# Side-chain substitutions in a nanobody against a tail assembly chaperone

The target was a tail assembly chaperone from Streptomycetaceae, possibly a single domain of it.

Target sequence: MTTLDFANLKAEAERKHAGKGMPFIAKSGKKVRLRRIEALPGGDLKTVLALLDLVQSEKVSNEKRIDAMSALLVAVASDKKAMRESVDALPLEQAMVVVERWMEGAAPGEASA

Starting nanobody sequence: QVQLQESGGGLVQPGGSLRLSCAASGRTLSSYAMSWFRQAPGKEREFVAVASRKGGLTFYADSVQGRFTVSRDDAKNTVYLQMNSLKPEDTAVYYCAIFEVDPDLRFYEYWGQGTQVTVSA

Here is the predicted structure of the unmutated complex.
Amino acid sequence: MTTLDFANLKAEAERKHAGKGMPFIAKSGKKVRLRRIEALPGGDLKTVLALLDLVQSEKVSNEKRIDAMSALLVAVASDKKAMRESVDALPLEQAMVVVERWMEGAAPGEASA
Amino acid sequence: QVQLQESGGGLVQPGGSLRLSCAASGRTLSSYAMSWFRQAPGKEREFVAVASRKGGLTFYADSVQGRFTVSRDDAKNTVYLQMNSLKPEDTAVYYCAIFEVDPDLRFYEYWGQGTQVTVSA
Repeated sequence: MTTLDFANLKAEAERKHAGKGMPFIAKSGKKVRLRRIEALPGGDLKTVLALLDLVQSEKVSNEKRIDAMSALLVAVASDKKAMRESVDALPLEQAMVVVERWMEGAAPGEASA
Repeated sequence: QVQLQESGGGLVQPGGSLRLSCAASGRTLSSYAMSWFRQAPGKEREFVAVASRKGGLTFYADSVQGRFTVSRDDAKNTVYLQMNSLKPEDTAVYYCAIFEVDPDLRFYEYWGQGTQVTVSA
């Protein structure tokens, strides 16, 4: 039986994913990283996986789409408070831009120039 | 009310290939992304791949990018994971999962029982 050390596992994950994800400058001016799917803690990962279809749906109201986009962006953010404050200040179209840019960069293993 | 059944696991040599299947039953899954996770001994369950139903989006973990391909057959409520160029570190129990959100943003999760994949010389 192997004893798992949370601090070592977390540090390993941070090293593995260093420099990945999408940088975002929050409303406050803070630097936030929108993490890739494979870098997310389990609860955040499950939130994102549940929302992928909903954020793209034309069958739901704009109110529900913005709520889903907000929840997704907060789930991927390295600083959730800064991210929520930013998304709360964005209209739907601009929130969509952020989500779409995150999706373009979320595919693991692509080389970045 | 949603049941997921994985199949296709087994023992394979390094460099070999396997194709996993996950059939969903119970209720219709037309609106849900279908995901693959895996858990190696002594490690936490980790994300492998997801196929979004809408828009046809797929995402992969870094460790499998370029080697694994996820696909769906919506008529059969089935997701597939084609695993090529298998390595010993791919040894794990592979799970199919669906995460669902209702209109009130309440989250539900459904997991299969898992299928063992062993990559050994």

All structures and binding effects described here were predicted by computation, and none was measured in a laboratory.

1. The binder bearing phenylalanine in place of Val50 and tryptophan in place of Ser52 (numbered sequentially along the chain) was predicted to stick far worse than the starting design. In CDR2, Val50 had rested against target Leu49 and Leu52, while Ser52 had grazed target Asp53 and Gln56. The variant could not be placed reliably, perhaps because the rings lacked room. The starting design remained the template, the best design so far and the basis for the next trial.

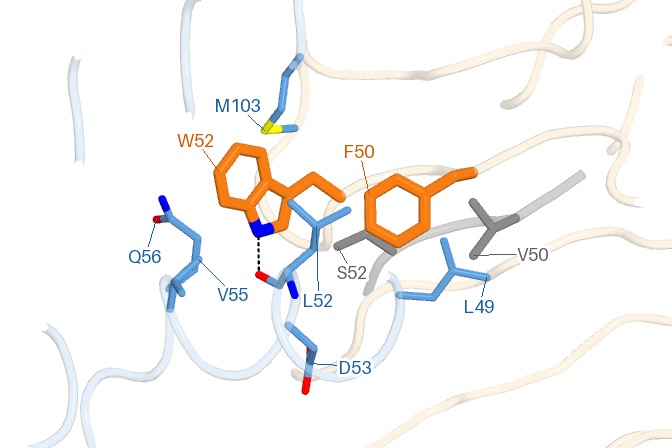
Binder substitutions Val50 to Phe and Ser52 to Trp, with old side chains gray, new ones orange, and target residues including Leu49, Leu52, Asp53 and Gln56 blue. Here and below, any dashes link polar atoms that lie close in one sampled model; the discussion ignores those that don't recur across predictions.

2. Relative to the template, arginine in place of Ser31 and tyrosine in place of Phe99 made a much poorer predicted binder. Ser31 in CDR1 had only brushed target Asp53, whereas Phe99 in CDR3 had lain against target Lys46, Leu49 and Ala50. No dependable complex emerged. An added hydroxyl may suit that largely nonpolar patch badly, but the arginine could also have been responsible.

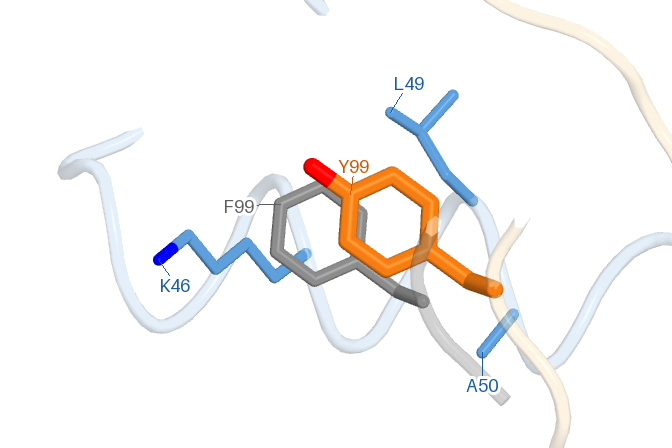
Tyrosine in place of binder Phe99, with target Lys46, Leu49 and Ala50.

3. A variant with isoleucine in place of Val50, glutamate in place of Phe99, tyrosine in place of Val101 and aspartate in place of Leu105 was flagged by the prediction as probably looser than the template. The first three positions had covered a helical stretch of the target that included Leu49, Ala50, Leu51 and Leu52, and Leu105 had met target Asp67. Putting acids beside nonpolar groups and another acid was plausibly costly, though the new arrangement was too uncertain to tell.

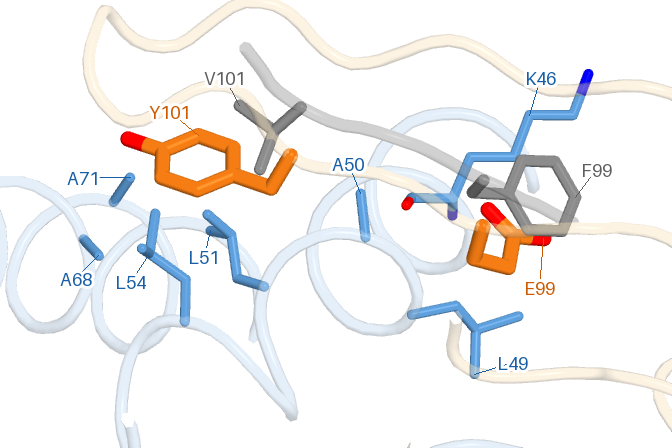
Binder substitutions Val101 to Tyr and Phe99 to Glu, overlaid on the template's pose, with target Lys46, Leu49, Ala50, Leu51 and Leu54.

4. The predicted effect of isoleucine in place of Phe99 and lysine in place of Leu105 was that binding got much weaker. These CDR3 substitutions removed the ring lying on target Lys46, Leu49 and Ala50 and added a positive charge where leucine had touched target Asp67. Although lysine can pair with aspartate, there was no trustworthy model of the complex to show such a pairing.

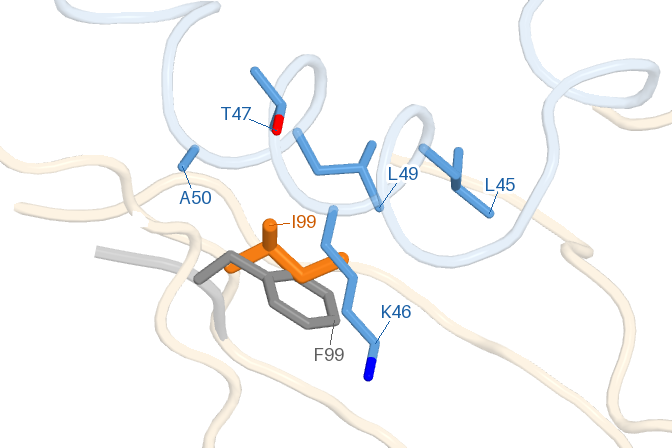
Isoleucine in place of binder Phe99, overlaid on the template's pose, with target Lys46, Leu49 and Ala50.

5. The binder bearing isoleucine in place of Lys54 was predicted to stick better than the template. In CDR2, the lysine had offered only a backbone hydrogen bond with target Asp53. Isoleucine kept it, added one with target Gln56, and nestled against Asp53, Gln56 and Ser57. A compact hydrocarbon apparently fitted this surface well enough to outweigh some lost packing at binder Val101 and Pro103. Ile54 was carried forward.

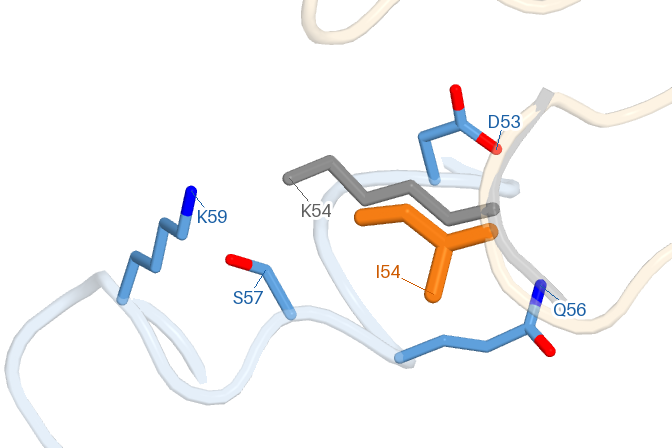
Isoleucine in place of binder Lys54, with target Asp53, Gln56 and Ser57.

6. Relative to the template, glutamate in place of Phe59 gave a far poorer binder in the prediction. This CDR2 ring had sat among target Ile37, Leu52, Ala106 and Ala107, and the variant found no convincing position on the target. The probable cost was trading nonpolar coverage for a charged group that prefers water.

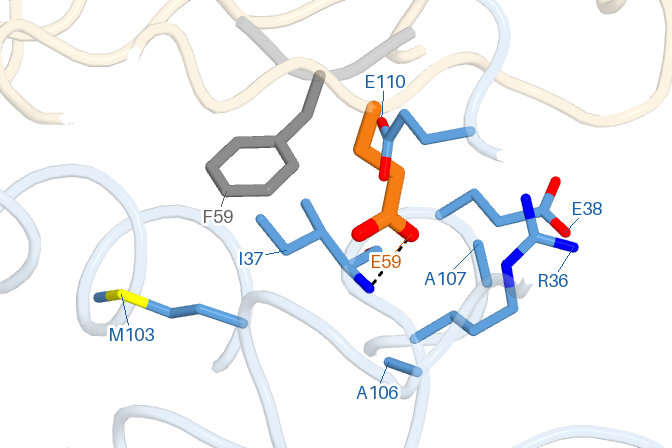
Glutamate in place of binder Phe59, with target Arg36, Ile37, Met103, Ala106 and Ala107.

7. Asparagine in place of Ile54 was flagged in the prediction as probably much looser than the template. Whereas isoleucine had engaged target Asp53, Gln56 and Ser57, asparagine held no consistent contact, and binder Tyr32 lost its backbone hydrogen bond with target Asp53. New packing by binder Arg53 and Val101 did not compensate. Since asparagine is not much smaller than isoleucine, nonpolar character seemed to matter here.

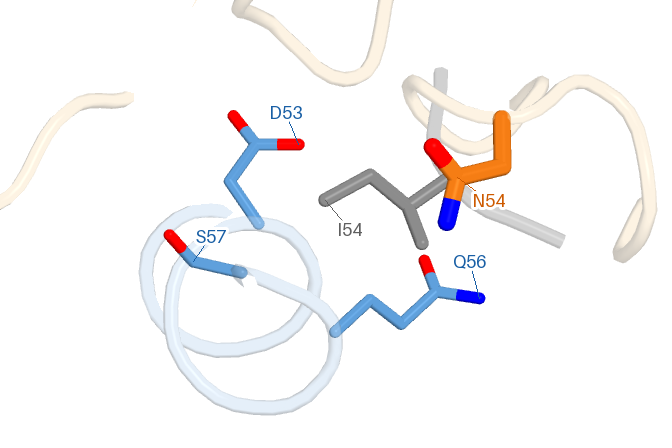
Asparagine in place of binder Ile54, with target Asp53, Gln56 and Ser57.

8. The expected effect of aspartate in place of Ile54 and arginine in place of Pro103 was that binding became far weaker. Ile54 had pressed against target Asp53, and Pro103 in CDR3 had skimmed target Lys64. Each substitution therefore risked bringing like charges together, a reasonable explanation that the poorly defined complex could not confirm.

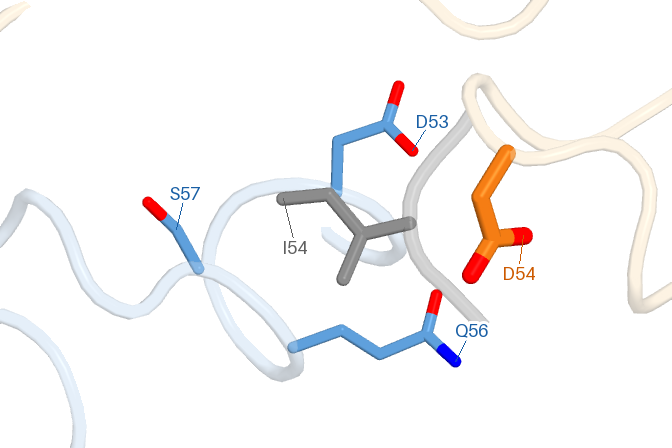
Aspartate in place of binder Ile54, with target Asp53, Gln56 and Ser57.

9. The binder bearing glutamate in place of Ser52 was computed to stick far worse than the template. Serine had made only glancing contact with target Asp53 and Gln56, yet its replacement left no reliable binding geometry. As with the earlier tryptophan, size may have been the problem, compounded here by a negative charge near target Asp53. Light contact did not make this position free to change.

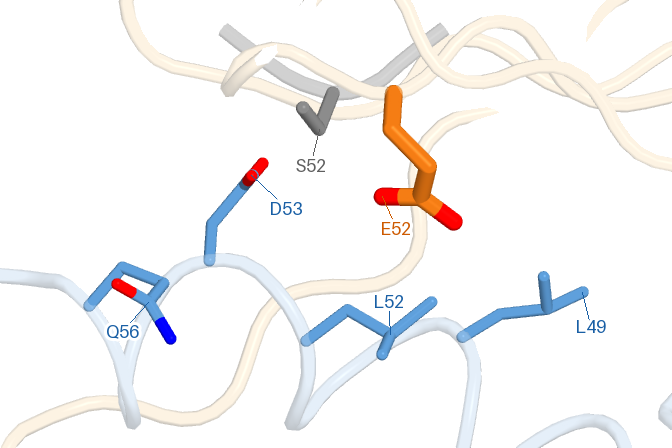
Glutamate in place of binder Ser52, with target Leu49, Leu52, Asp53 and Gln56.

10. Relative to the template, glutamate in place of Phe99 and aspartate in place of Glu109 made a much poorer predicted binder. Both CDR3 residues had leaned on target Lys46, with Glu109 also forming a salt bridge to it. The new contacts could not be established. An acid at 99 presumably sacrificed packing on target Leu49 and Ala50, and the shorter acid at 109 may have reached the lysine less easily.

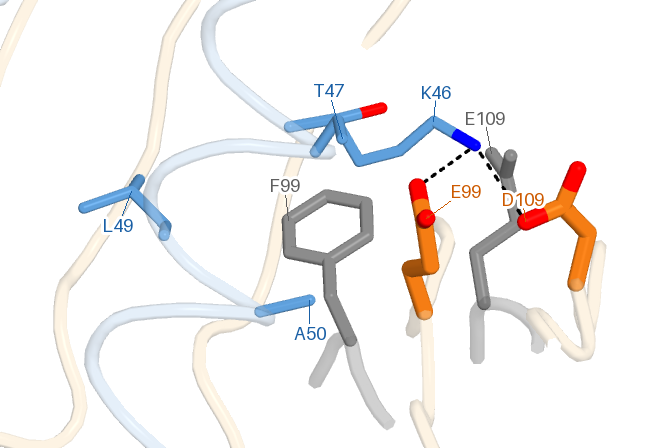
Binder substitutions Phe99 to Glu and Glu109 to Asp, with target Lys46, Thr47, Leu49 and Ala50.

11. Histidine in place of both Ser31 and Ile54 was flagged by the prediction as probably far looser than the template. His31 brushed target Asp53 much as serine had, but His54 kept only faint contact with target Asp53 and Gln56, losing the isoleucine's packing and backbone hydrogen bonds. The bond from binder Tyr32 to target Asp53 also disappeared. The contacts pointed toward position 54, although neither histidine was tried alone.

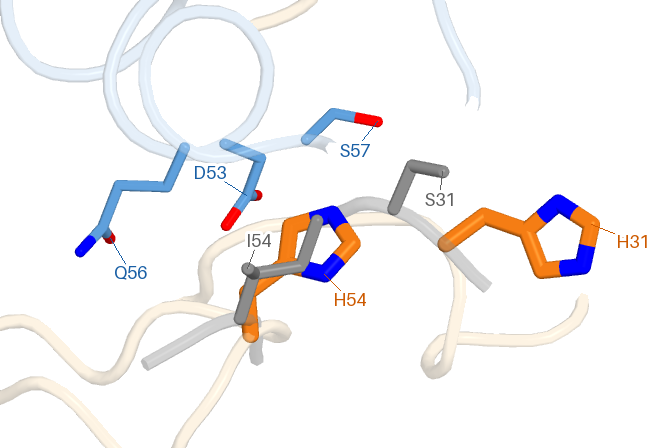
Histidines in place of binder Ser31 and Ile54, with target Asp53, Gln56 and Ser57.

12. The computed effect of isoleucine in place of Phe99, this time alone, was that binding got much weaker. Isoleucine still reached target Lys46, Leu49 and Ala50, while binder Tyr32 lost its backbone hydrogen bond with target Asp53. These contacts did not fully explain so large a drop. A broad, flat ring may have covered the helix in a way that a branched side chain could not.

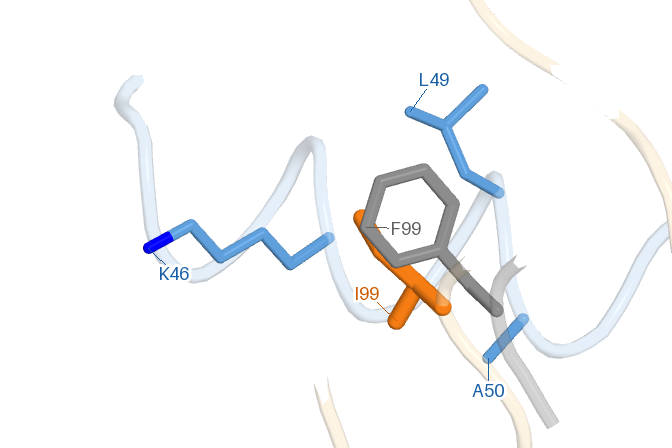
Isoleucine in place of binder Phe99, with target Lys46, Leu49 and Ala50.

13. The binder bearing aspartate in place of Pro103 was predicted to stick better than the template. Proline had scarcely met target Lys64, whereas aspartate formed a salt bridge with it. Complementing this charge probably turned a marginal CDR3 contact into a useful one, consistent with the poor showing of the variant that had arginine here. Asp103 joined Ile54 in the template.

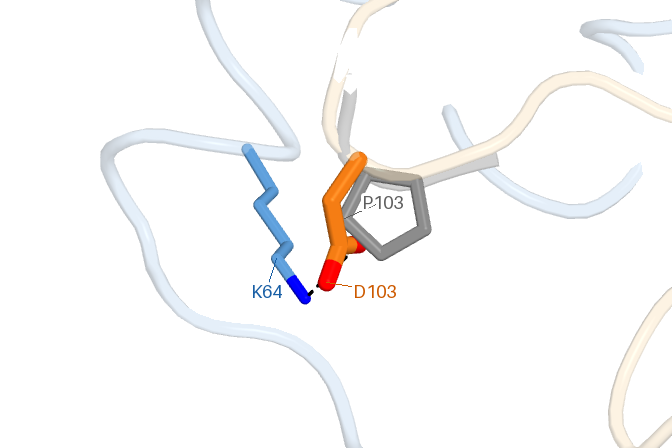
Aspartate in place of binder Pro103, with target Lys64.

14. Relative to the template, leucine in place of Phe99 and proline in place of Asp103 produced a far poorer predicted binder. The pair removed both the ring on target Lys46, Leu49 and Ala50 and the acid paired with target Lys64, and no credible complex resulted. Undoing the previous gain probably explained part of the loss, and leucine may, like isoleucine, have been an inadequate stand-in for the ring.

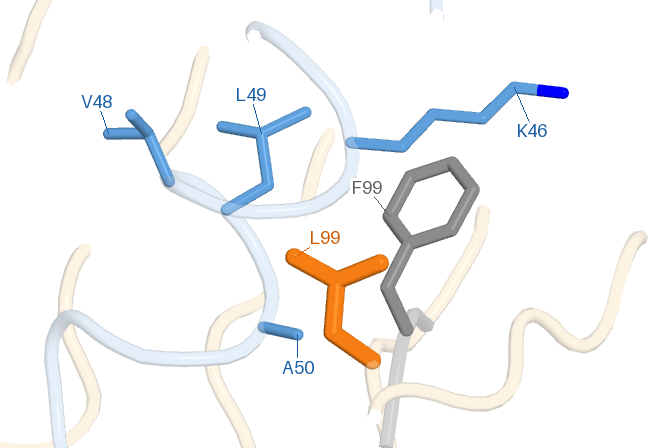
Leucine in place of binder Phe99, overlaid on the template's pose, with target Lys46, Leu49 and Ala50.

15. Serine in place of Val50 was flagged in the prediction as probably looser than the template. Valine had fitted against target Leu49 and Leu52, but serine only just reached Leu49. Elsewhere, binder Phe107 exchanged contact with target Thr47 for Lys46, and binder Asp62 lost its packing on target Glu38. A small polar side chain seemed unable to cover the target's leucines.

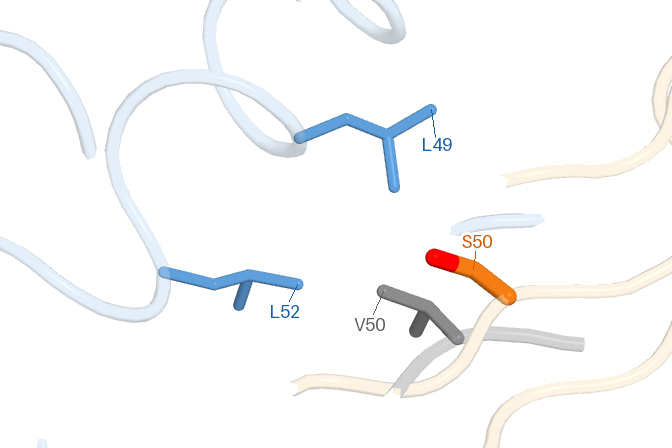
Serine in place of binder Val50, with target Leu49 and Leu52.

16. The expected effect of glutamate in place of Phe59, now on the template containing Asp103, was that binding became weaker. Phenylalanine had spanned target Ile37, Leu52, Met103, Ala106 and Ala107, of which glutamate retained only Ile37. Binder Arg53 gained a salt bridge to target Asp53, while binder Ala33 lost its backbone hydrogen bond there. Uncovering the nonpolar patch again looked like the main cost.

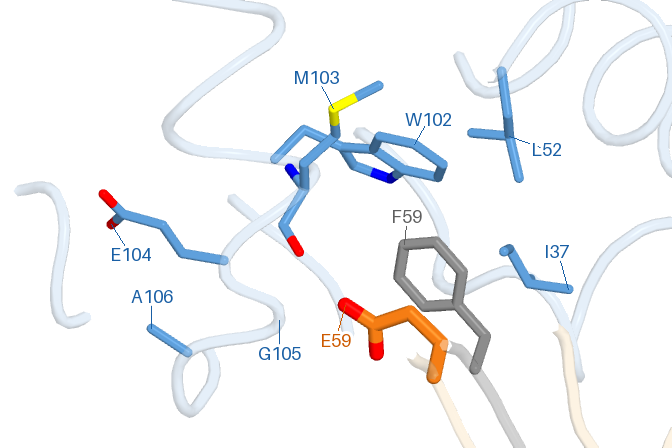
Glutamate in place of binder Phe59, with target Ile37, Leu52, Trp102, Met103 and Ala106.

17. The binder bearing phenylalanine in place of Leu57 and glutamate in place of Phe59 was predicted to stick better than the template. In CDR2, Leu57 had touched target Gln56 and Met103. Phe57 covered target Ile37, Leu52, Trp102, Met103 and Ala106, largely taking over from Phe59. Glu59 lay against target Arg36 and Ile37, formed a salt bridge with Arg36, and hydrogen-bonded to the backbone of Ile37 and Glu38. In the binder's framework, Phe47 gained packing on target Glu38, and Tyr60 a backbone hydrogen bond with target Arg36. Because Glu59 alone had set this same template back, Phe57 made the difference, apparently by covering the nonpolar patch while the glutamate took polar partners. Both substitutions were kept.

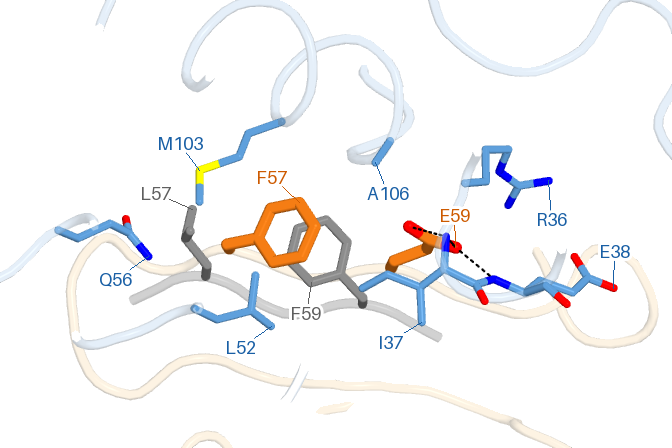
Binder substitutions Leu57 to Phe and Phe59 to Glu, with target Arg36, Ile37, Glu38, Leu52, Met103 and Ala106.

18. Relative to the template, arginine in place of Ser31, phenylalanine in place of Ser35, asparagine in place of Ile54 and tyrosine in place of Glu100 made a much poorer predicted binder. The CDR1 serines and CDR3 Glu100 had made only light contacts around target Leu49, Ala50 and Asp53, and the variant's placement was unresolved. Asn54 had already been damaging alone, though crowding by the three larger side chains may have contributed.

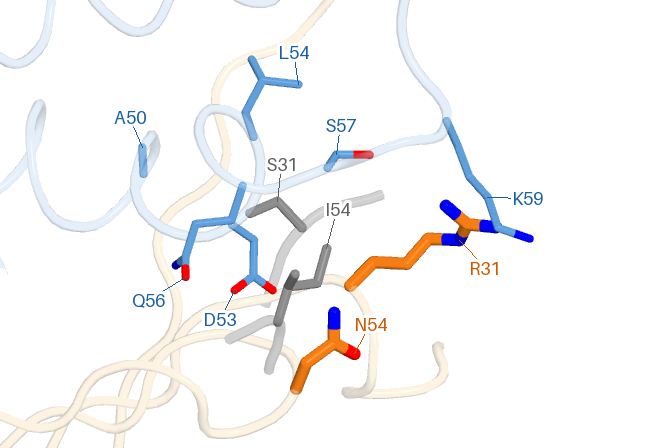
Binder substitutions Ile54 to Asn and Ser31 to Arg, overlaid on the template's pose, with target Ala50, Asp53, Gln56 and Ser57.

19. A variant with serine in place of Tyr32, leucine in place of Ile54, arginine in place of Thr58 and isoleucine in place of Val101 was flagged by the prediction as probably tighter than the template. Leu54 preserved the contacts with target Asp53, Gln56 and Ser57, and Ile101 settled onto target Ala50 and Leu51, which valine had only grazed in this template. Ser32 in CDR1 gave up a backbone hydrogen bond with target Asp53, while Arg58 in CDR2 stayed peripheral, near target Ala106 and Ala107. Fuller nonpolar packing at 101 was a plausible source of the gain, but no substitution was isolated. All four were kept.

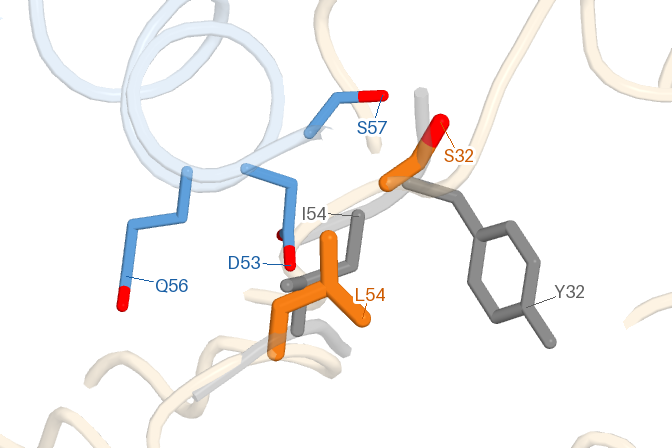
Binder substitutions Ile54 to Leu and Tyr32 to Ser, with target Asp53, Gln56 and Ser57.

The design from trial 19 was the best overall and was predicted to bind far better than the starting nanobody, with a confidently modelled interface. It differed from the start by Ser32, Leu54, Phe57, Arg58, Glu59, Ile101 and Asp103.

Final sequence: QVQLQESGGGLVQPGGSLRLSCAASGRTLSSSAMSWFRQAPGKEREFVAVASRLGGFREYADSVQGRFTVSRDDAKNTVYLQMNSLKPEDTAVYYCAIFEIDDDLRFYEYWGQGTQVTVSA

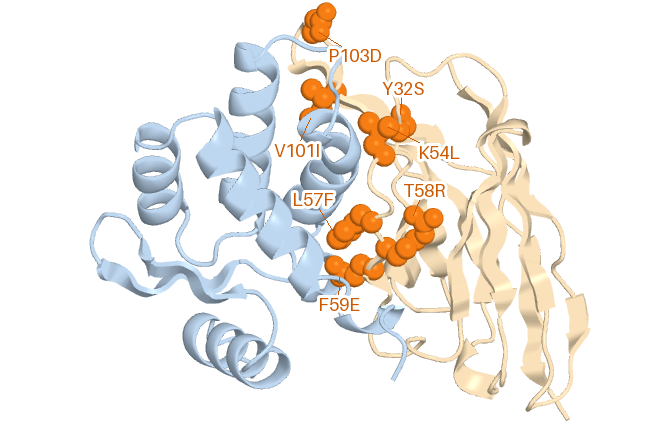
The whole final complex, with the target pale blue, the binder pale orange, and side chains that differ from the start as orange spheres.

The predictions favored a binder that covered the target's nonpolar helical surfaces with side chains of matching shape. Binder Phe99 lay on target Lys46, Leu49 and Ala50, and every variant replacing it fared worse. Binder Val50 suited target Leu49 and Leu52, with binder Phe37 and Ile101 extending the coverage along that helix. The patch around target Ile37, Leu52, Met103 and Ala106 appeared to need an aromatic ring, supplied from binder position 57 or 59. At binder position 54, isoleucine or leucine was favored against target Asp53, Gln56 and Ser57, where binder residues 33, 53 and 54 made backbone hydrogen bonds with Asp53.

Around this core, the predictions favored acids facing the target's basic residues: binder Asp103 with target Lys64, and binder Glu59 with target Arg36 provided Phe57 was present. The salt bridges from binder Asp62 to target Lys20 and Arg36, and from binder Glu109 to target Lys46, were present in both the starting and final designs. In the binder, the predictions argued against polar residues at 54, serine at 50, glutamate at 52, and removing the ring at 59 without supplying another. Bulky rings at 50 and 52 also looked unfavorable, although they were only tried together.